# Tuning a minibinder against a DUF402 protein

The target is a DUF402 domain-containing protein from Acidobacteriota, possibly one domain of it: MSPGDRIEVVSLEWDRGVRRSWSCDLIRADGELIELKGIFERDVEHETLGLVEKGTVSVEYFWLDRPYNIFAFTEPNGRFRNWYCNVSLPPEISGNTLSFVDLELDVLIWPGKPPLVLDRDELEATAQRLSPNGDMKAHAEQGLANLLLHIELRQYPFTASQVLL

The starting binder is an 83-residue miniprotein: SFADQFPNPAEMVPLLLQATQQALDSGKLTPEQRERAEKKRAHLQEALSGEGAEQQEAARRFFDRMAGEDEDDGFSYFGFLDQ

The site combines a target helix, from E141 to L153, with the loop that follows it and a loop and strand around P115–V117. The binder meets it with three helices and a loop at each end. Residues numbered above 83 always belong to the target, and every substitution is in the binder. All structures and changes in binding here are computed, not measured.

Each mutant is built on the current lead and compared with it, beginning with the starting binder.

## The terminal loops and helix 2

With F6Y in place, the binder is predicted to underperform the current lead. F6, in the N-terminal loop, rests against the target's L148, whereas tyrosine only grazes V117, R120, L144 and L148. The added hydroxyl probably sits poorly on this largely nonpolar patch.

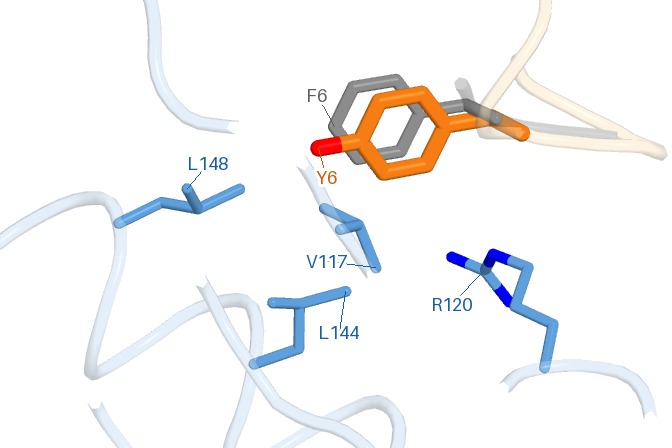
F6Y beside target V117, R120, L144 and L148, with the old side chain gray, the new one orange and target residues blue. Only one of the repeated predictions is pictured each time, with dashes for its possible hydrogen bonds; only those that persist from model to model count as bonds in the text.

On this prediction, R36V would leave binding about the same. R36, in helix 2, hydrogen-bonds to the backbone of target E152 but lies near the similarly charged R154. Valine touches L153 instead. Relief of repulsion and a nonpolar contact may offset the lost bond.

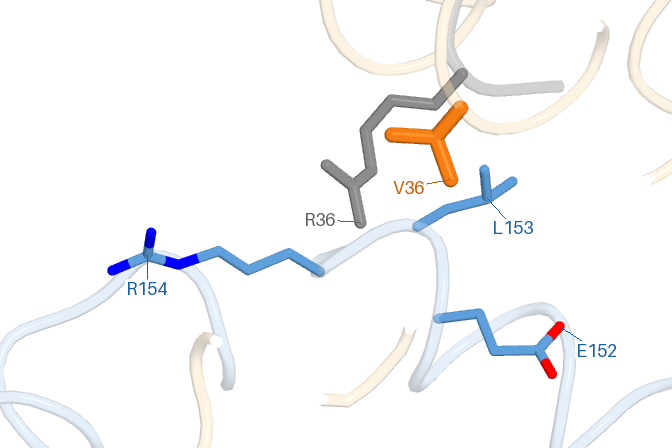
R36V with target E152, L153 and R154.

Carrying Q5Y, the binder is expected to bind the target far less readily. Q5, in the N-terminal loop, hydrogen-bonds to the backbone of P115 and V117 and leans on L116, while its own backbone bonds to R120. Tyrosine merely lies against V117. Binder F2 and M12 gain contacts and M66 loses E152, but the missing bonds are the likeliest cause: a glutamine amide can both donate and accept along an exposed backbone.

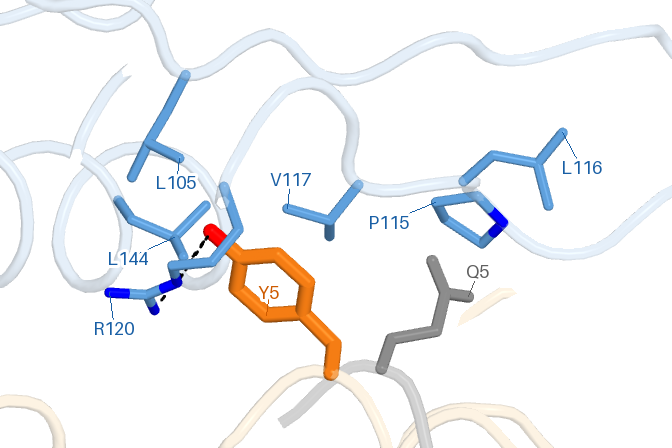
Q5Y with target P115, L116, V117, R120 and nearby leucines.

The binder bearing F80L is modelled to engage the target about as tightly as the current lead does. F80, in the C-terminal loop, contacts I151, R154 and F158. Leucine finds no lasting partner, though binder M12 picks up E141. The ring's contacts therefore seem dispensable.

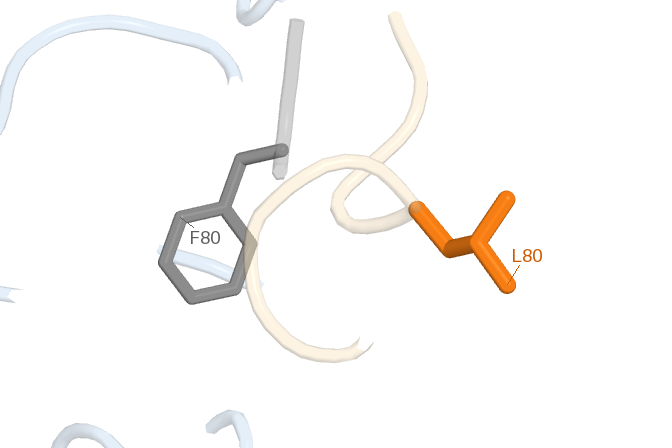
F80L, with the old binder laid onto the new pose and no target residue close enough to draw.

Given Q5R, predicted binding drops sharply. Arginine keeps the hydrogen bonds to V117 and R120, but gives up the bond to P115 and the contact with L116. Its longer side chain apparently cannot reproduce glutamine's fit against the strand.

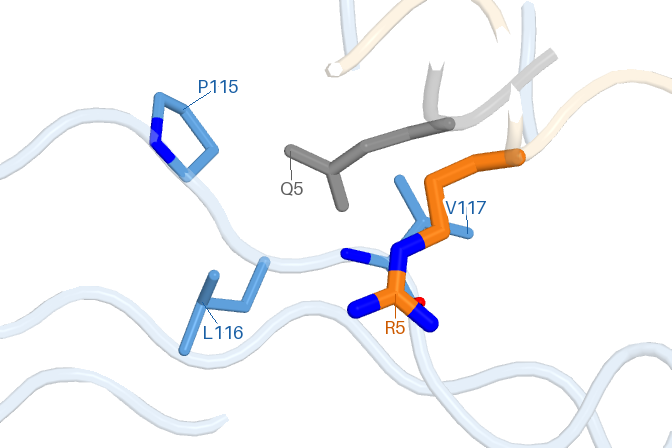
Q5R with target P115, L116 and V117.

## The helices and the loop at position 77

Relative to the current lead, K28W+R36L seems to leave complex formation essentially unaffected in the model. Loop position 28 has no stable target contact as either residue. L36 exchanges the hydrogen bond to E152 for contact with L153 and R154, much as valine did.

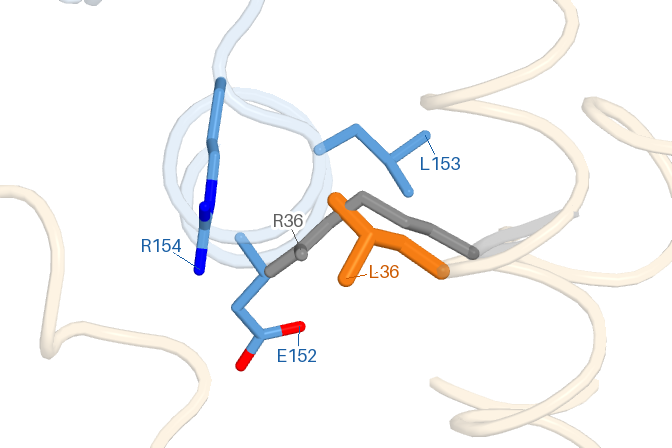
R36L with target E152, L153 and R154.

With A37K+A67V in place, the binder is predicted to fall far short of the current lead. A37 in helix 2 just brushes L153, and A67 in helix 3 just brushes P114. The mutant cannot be placed reliably on the target, so its contacts are unknown. Larger side chains may crowd the interface or the binder's fold, but neither substitution can be singled out.

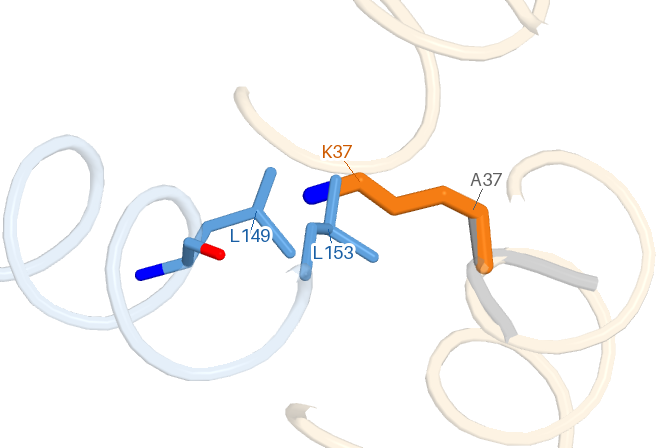
A37K near target L149 and L153, with the mutant laid onto the earlier design's pose.

On this prediction, Y77F would make binding stronger. In the C-terminal loop, Y77 lies against E152, whereas phenylalanine settles against R154 and F158. Without its hydroxyl, the ring is plausibly easier to bury there. The surroundings also adjust: binder A19 gains L149, A37 gains L153 and F75 gains R154, while F78 and F80 leave I151 and F80 leaves F158. Y77F is carried forward in the current lead.

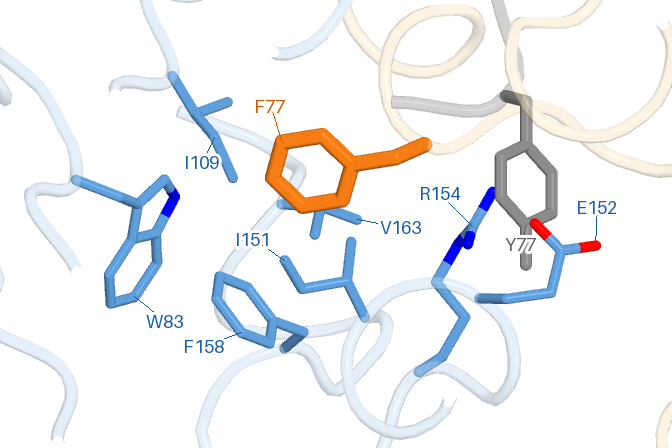
Y77F with target I151, E152, R154, F158 and surrounding residues.

Once it carries Q5Y+F77D, the binder is expected to bind much less readily. Y5 touches L116 and V117 and keeps its backbone bond to R120, but lacks glutamine's bonds to P115 and V117. D77 trades the ring's packing for a salt bridge with R154, which does not rescue the mutant. Since Q5Y alone was already very costly, the aspartate's own effect is unclear.

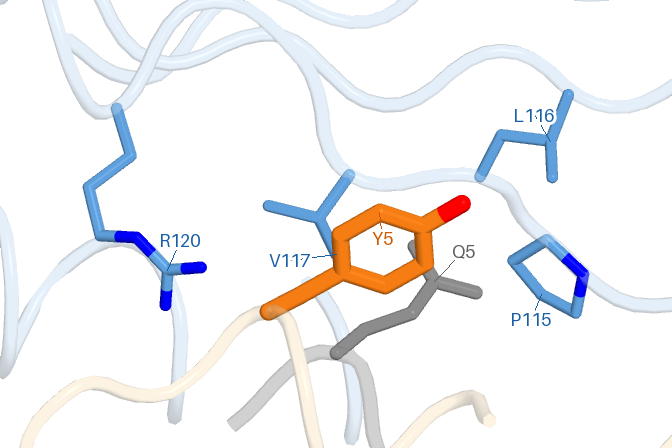
Q5Y with target P115, L116, V117 and R120.

The binder bearing A19W is computed to engage the target less tightly than the current lead does. A19, in helix 1, fits against N146 and L149. Tryptophan contacts A145 and N146 and hydrogen-bonds to Q142, but it loses L149, and binder L15 loses its backbone bond to Q142. The bulky ring may disturb the close fit between the two helices.

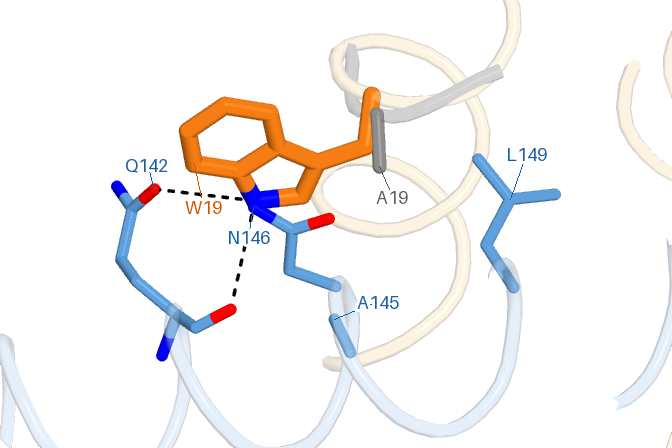
A19W with target Q142, A145, N146 and L149.

Given A37R+M66Y, predicted binding falls steeply. In the current lead, A37 sits against L153, and M66 in helix 3 lies across L148 and E152. The model finds no trustworthy arrangement for this mutant. Both poorly placed mutants put a long, charged residue at 37, which suggests limited room, but each also carries a second substitution.

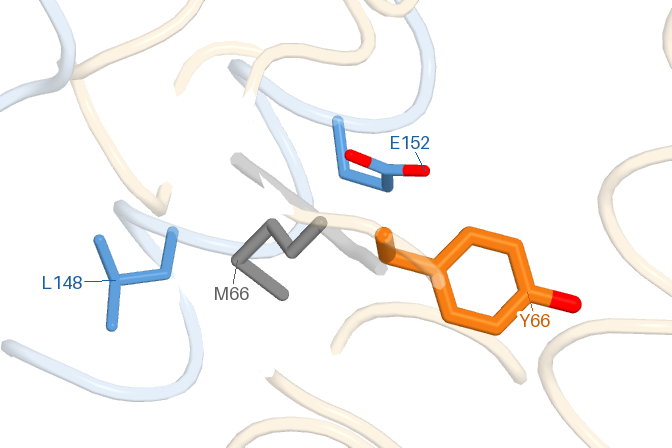
M66Y near target L148 and E152, with the mutant laid onto the earlier design's pose.

## The two ends of the chain

Relative to the current lead, F2W+F77L seems to disfavor complex formation in the model. F2 rests on P115, while tryptophan reaches P114 and L148 and hydrogen-bonds to the P115 backbone. L77 moves from R154 and F158 to I151 and E152. Losing the aromatic ring at 77 could outweigh the gains at 2, although the effects are not separated.

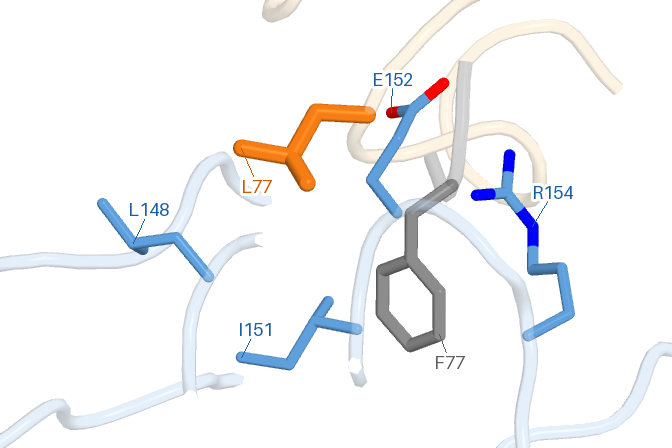
F77L near target L148, I151, E152 and R154, with the old binder laid onto the new pose.

With F80L in place, now alongside F77, the binder is predicted to roughly match the current lead. Here F80 contacts V163 and L164, whereas leucine contacts R154 and F158. The same neutral result in two backgrounds, with different partners, suggests an adaptable position.

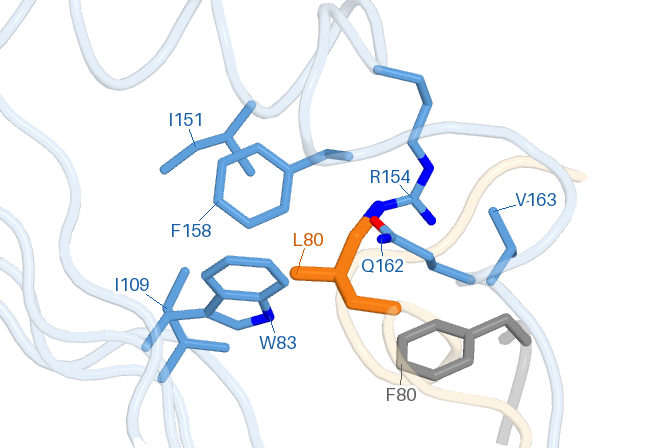
F80L near target I151, R154, F158 and V163, with the old binder laid onto the new pose.

On this prediction, F2Q+L81Y would make binding far weaker. F2 loses its hold on P115, and position 81 loses P111 and G112, with neither replacement finding a steady partner. The binder shifts on the target: F6 meets L105, L123 and A140, while Q5 lets go of P115, L116 and V117. Disruption of the Q5 bonds may explain the size of the loss, whichever substitution triggers it.

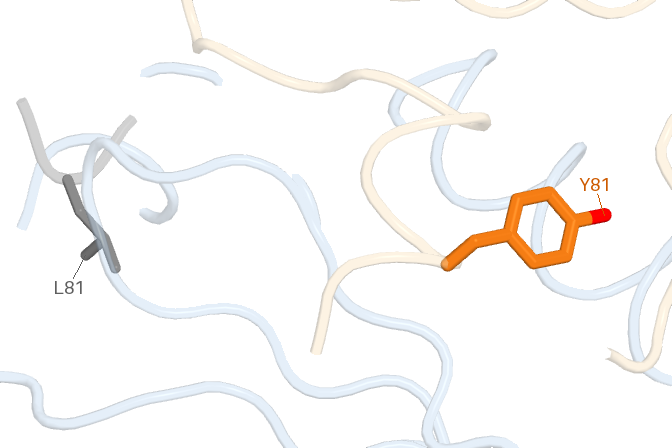
L81Y, with the old binder laid onto the new pose and no target residue close enough to draw.

Carrying L81I, the binder is expected to bind about as before. Isoleucine leaves P111 and G112 and only skims A160 and L165, while binder F78 loses K113. These contacts at the end of the chain appear to contribute little.

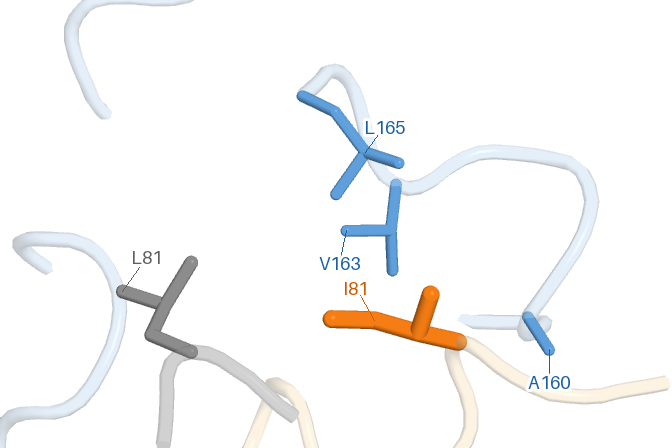
L81I near target A160, V163 and L165, with the old binder laid onto the new pose.

## Helix 2 and the flanking contacts

The binder bearing Q33S+L81V is modelled to engage the target less tightly than the current lead does. Q33, in helix 2, hydrogen-bonds to the backbone of R154, whereas the shorter serine bonds to that of L153. V81 leaves P111 and G112 and scarcely reaches L165. Because L81I was tolerated, Q33S is a reasonable suspect, but it is not tested alone.

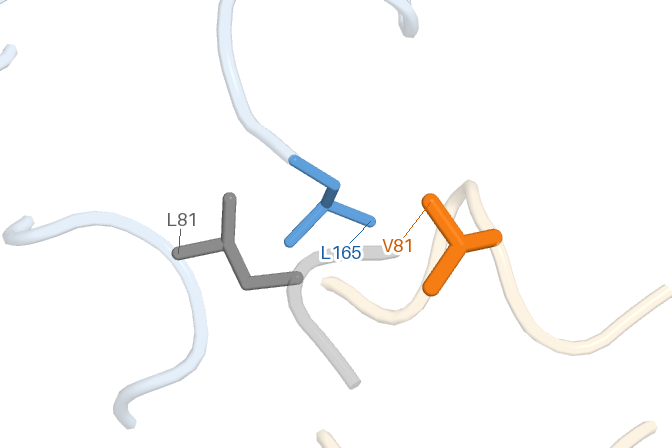
L81V near target L165, with the old binder laid onto the new pose.

Given P7N, predicted binding drops. P7 rests against R120, while asparagine makes only glancing contact with R120 and E124. Proline also restricts the backbone, so it may help hold the N-terminal loop in shape.

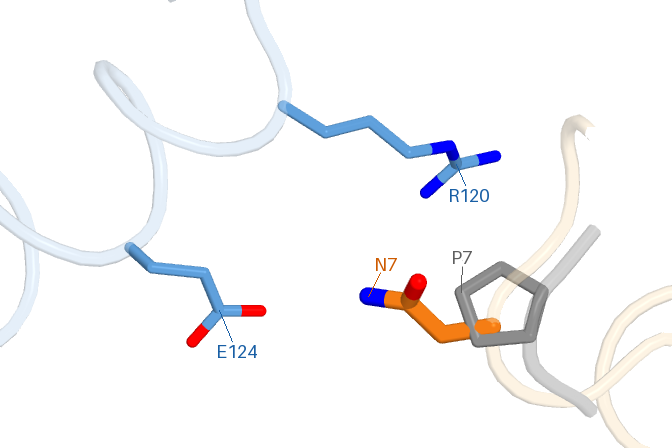
P7N with target R120 and E124.

Relative to the current lead, K40N+F63L seems to favor complex formation in the model. K40, in helix 2, forms a salt bridge with E152, whereas asparagine only brushes L149, E152 and L153. In helix 3, F63 grazes L148 and leucine has no lasting target contact. These local losses do not explain the gain. Elsewhere, binder Q22 gains a hydrogen bond to N146 and F2 reaches V117 and L148, so the smaller residues may let the binder settle differently. Neither substitution can take the credit alone, and both are kept.

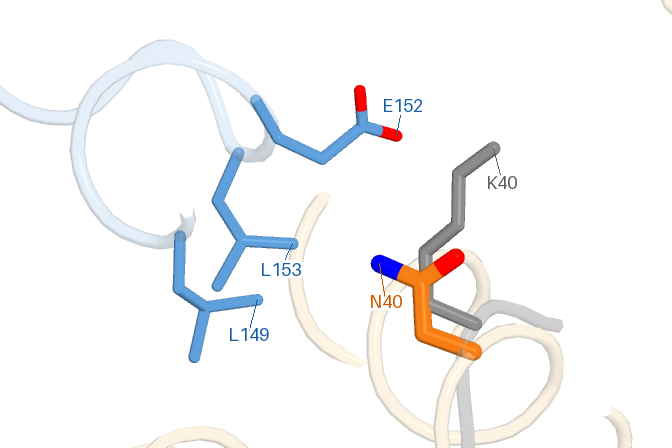
K40N with target L149, E152 and L153.

## The whole interface

The best design combines Y77F+K40N+F63L and is predicted to bind far better than the starting binder, with a confidently modelled interface.

Its sequence is: SFADQFPNPAEMVPLLLQATQQALDSGKLTPEQRERAEKNRAHLQEALSGEGAEQQEAARRFLDRMAGEDEDDGFSFFGFLDQ

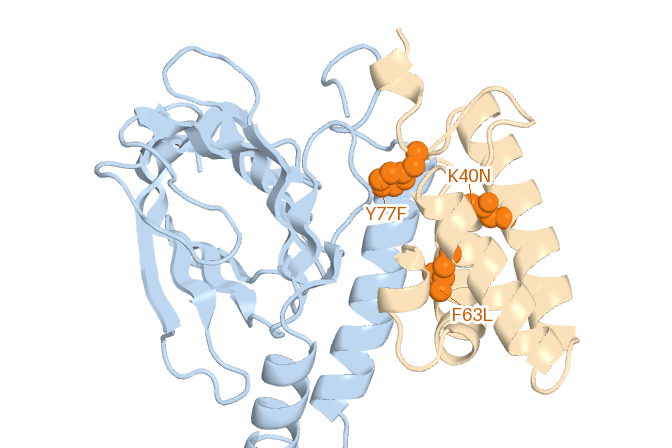
The final complex, with the target pale blue, the binder pale orange and the side chains that differ from the start as orange spheres.

The predictions favor an N-terminal loop fastened to the target's P115–V117 backbone by glutamine at 5. Around it, they favor phenylalanine at 6 against L148 and proline at 7 against R120, with F2 covering P115.

Along the target helix, binder M12, L15 and L16 supply nonpolar contact, and a small residue at 19 suits the close approach to N146 and L149. Keeping A37, M66 and Q33 is prudent, although the evidence comes only from paired substitutions. Near R154, phenylalanine is preferred to tyrosine at 77, and N40 and L63 are favored as a pair. Position 36 accepts valine or leucine, 80 accepts leucine and 81 accepts isoleucine, all without a predicted gain.

The predictions argue against replacing Q5, adding a hydroxyl to the rings at 6 or 77, and putting bulk at 19 or, less certainly, 37. For this target, they favor preserved backbone hydrogen bonds and closely fitting side chains over simply adding size or charge.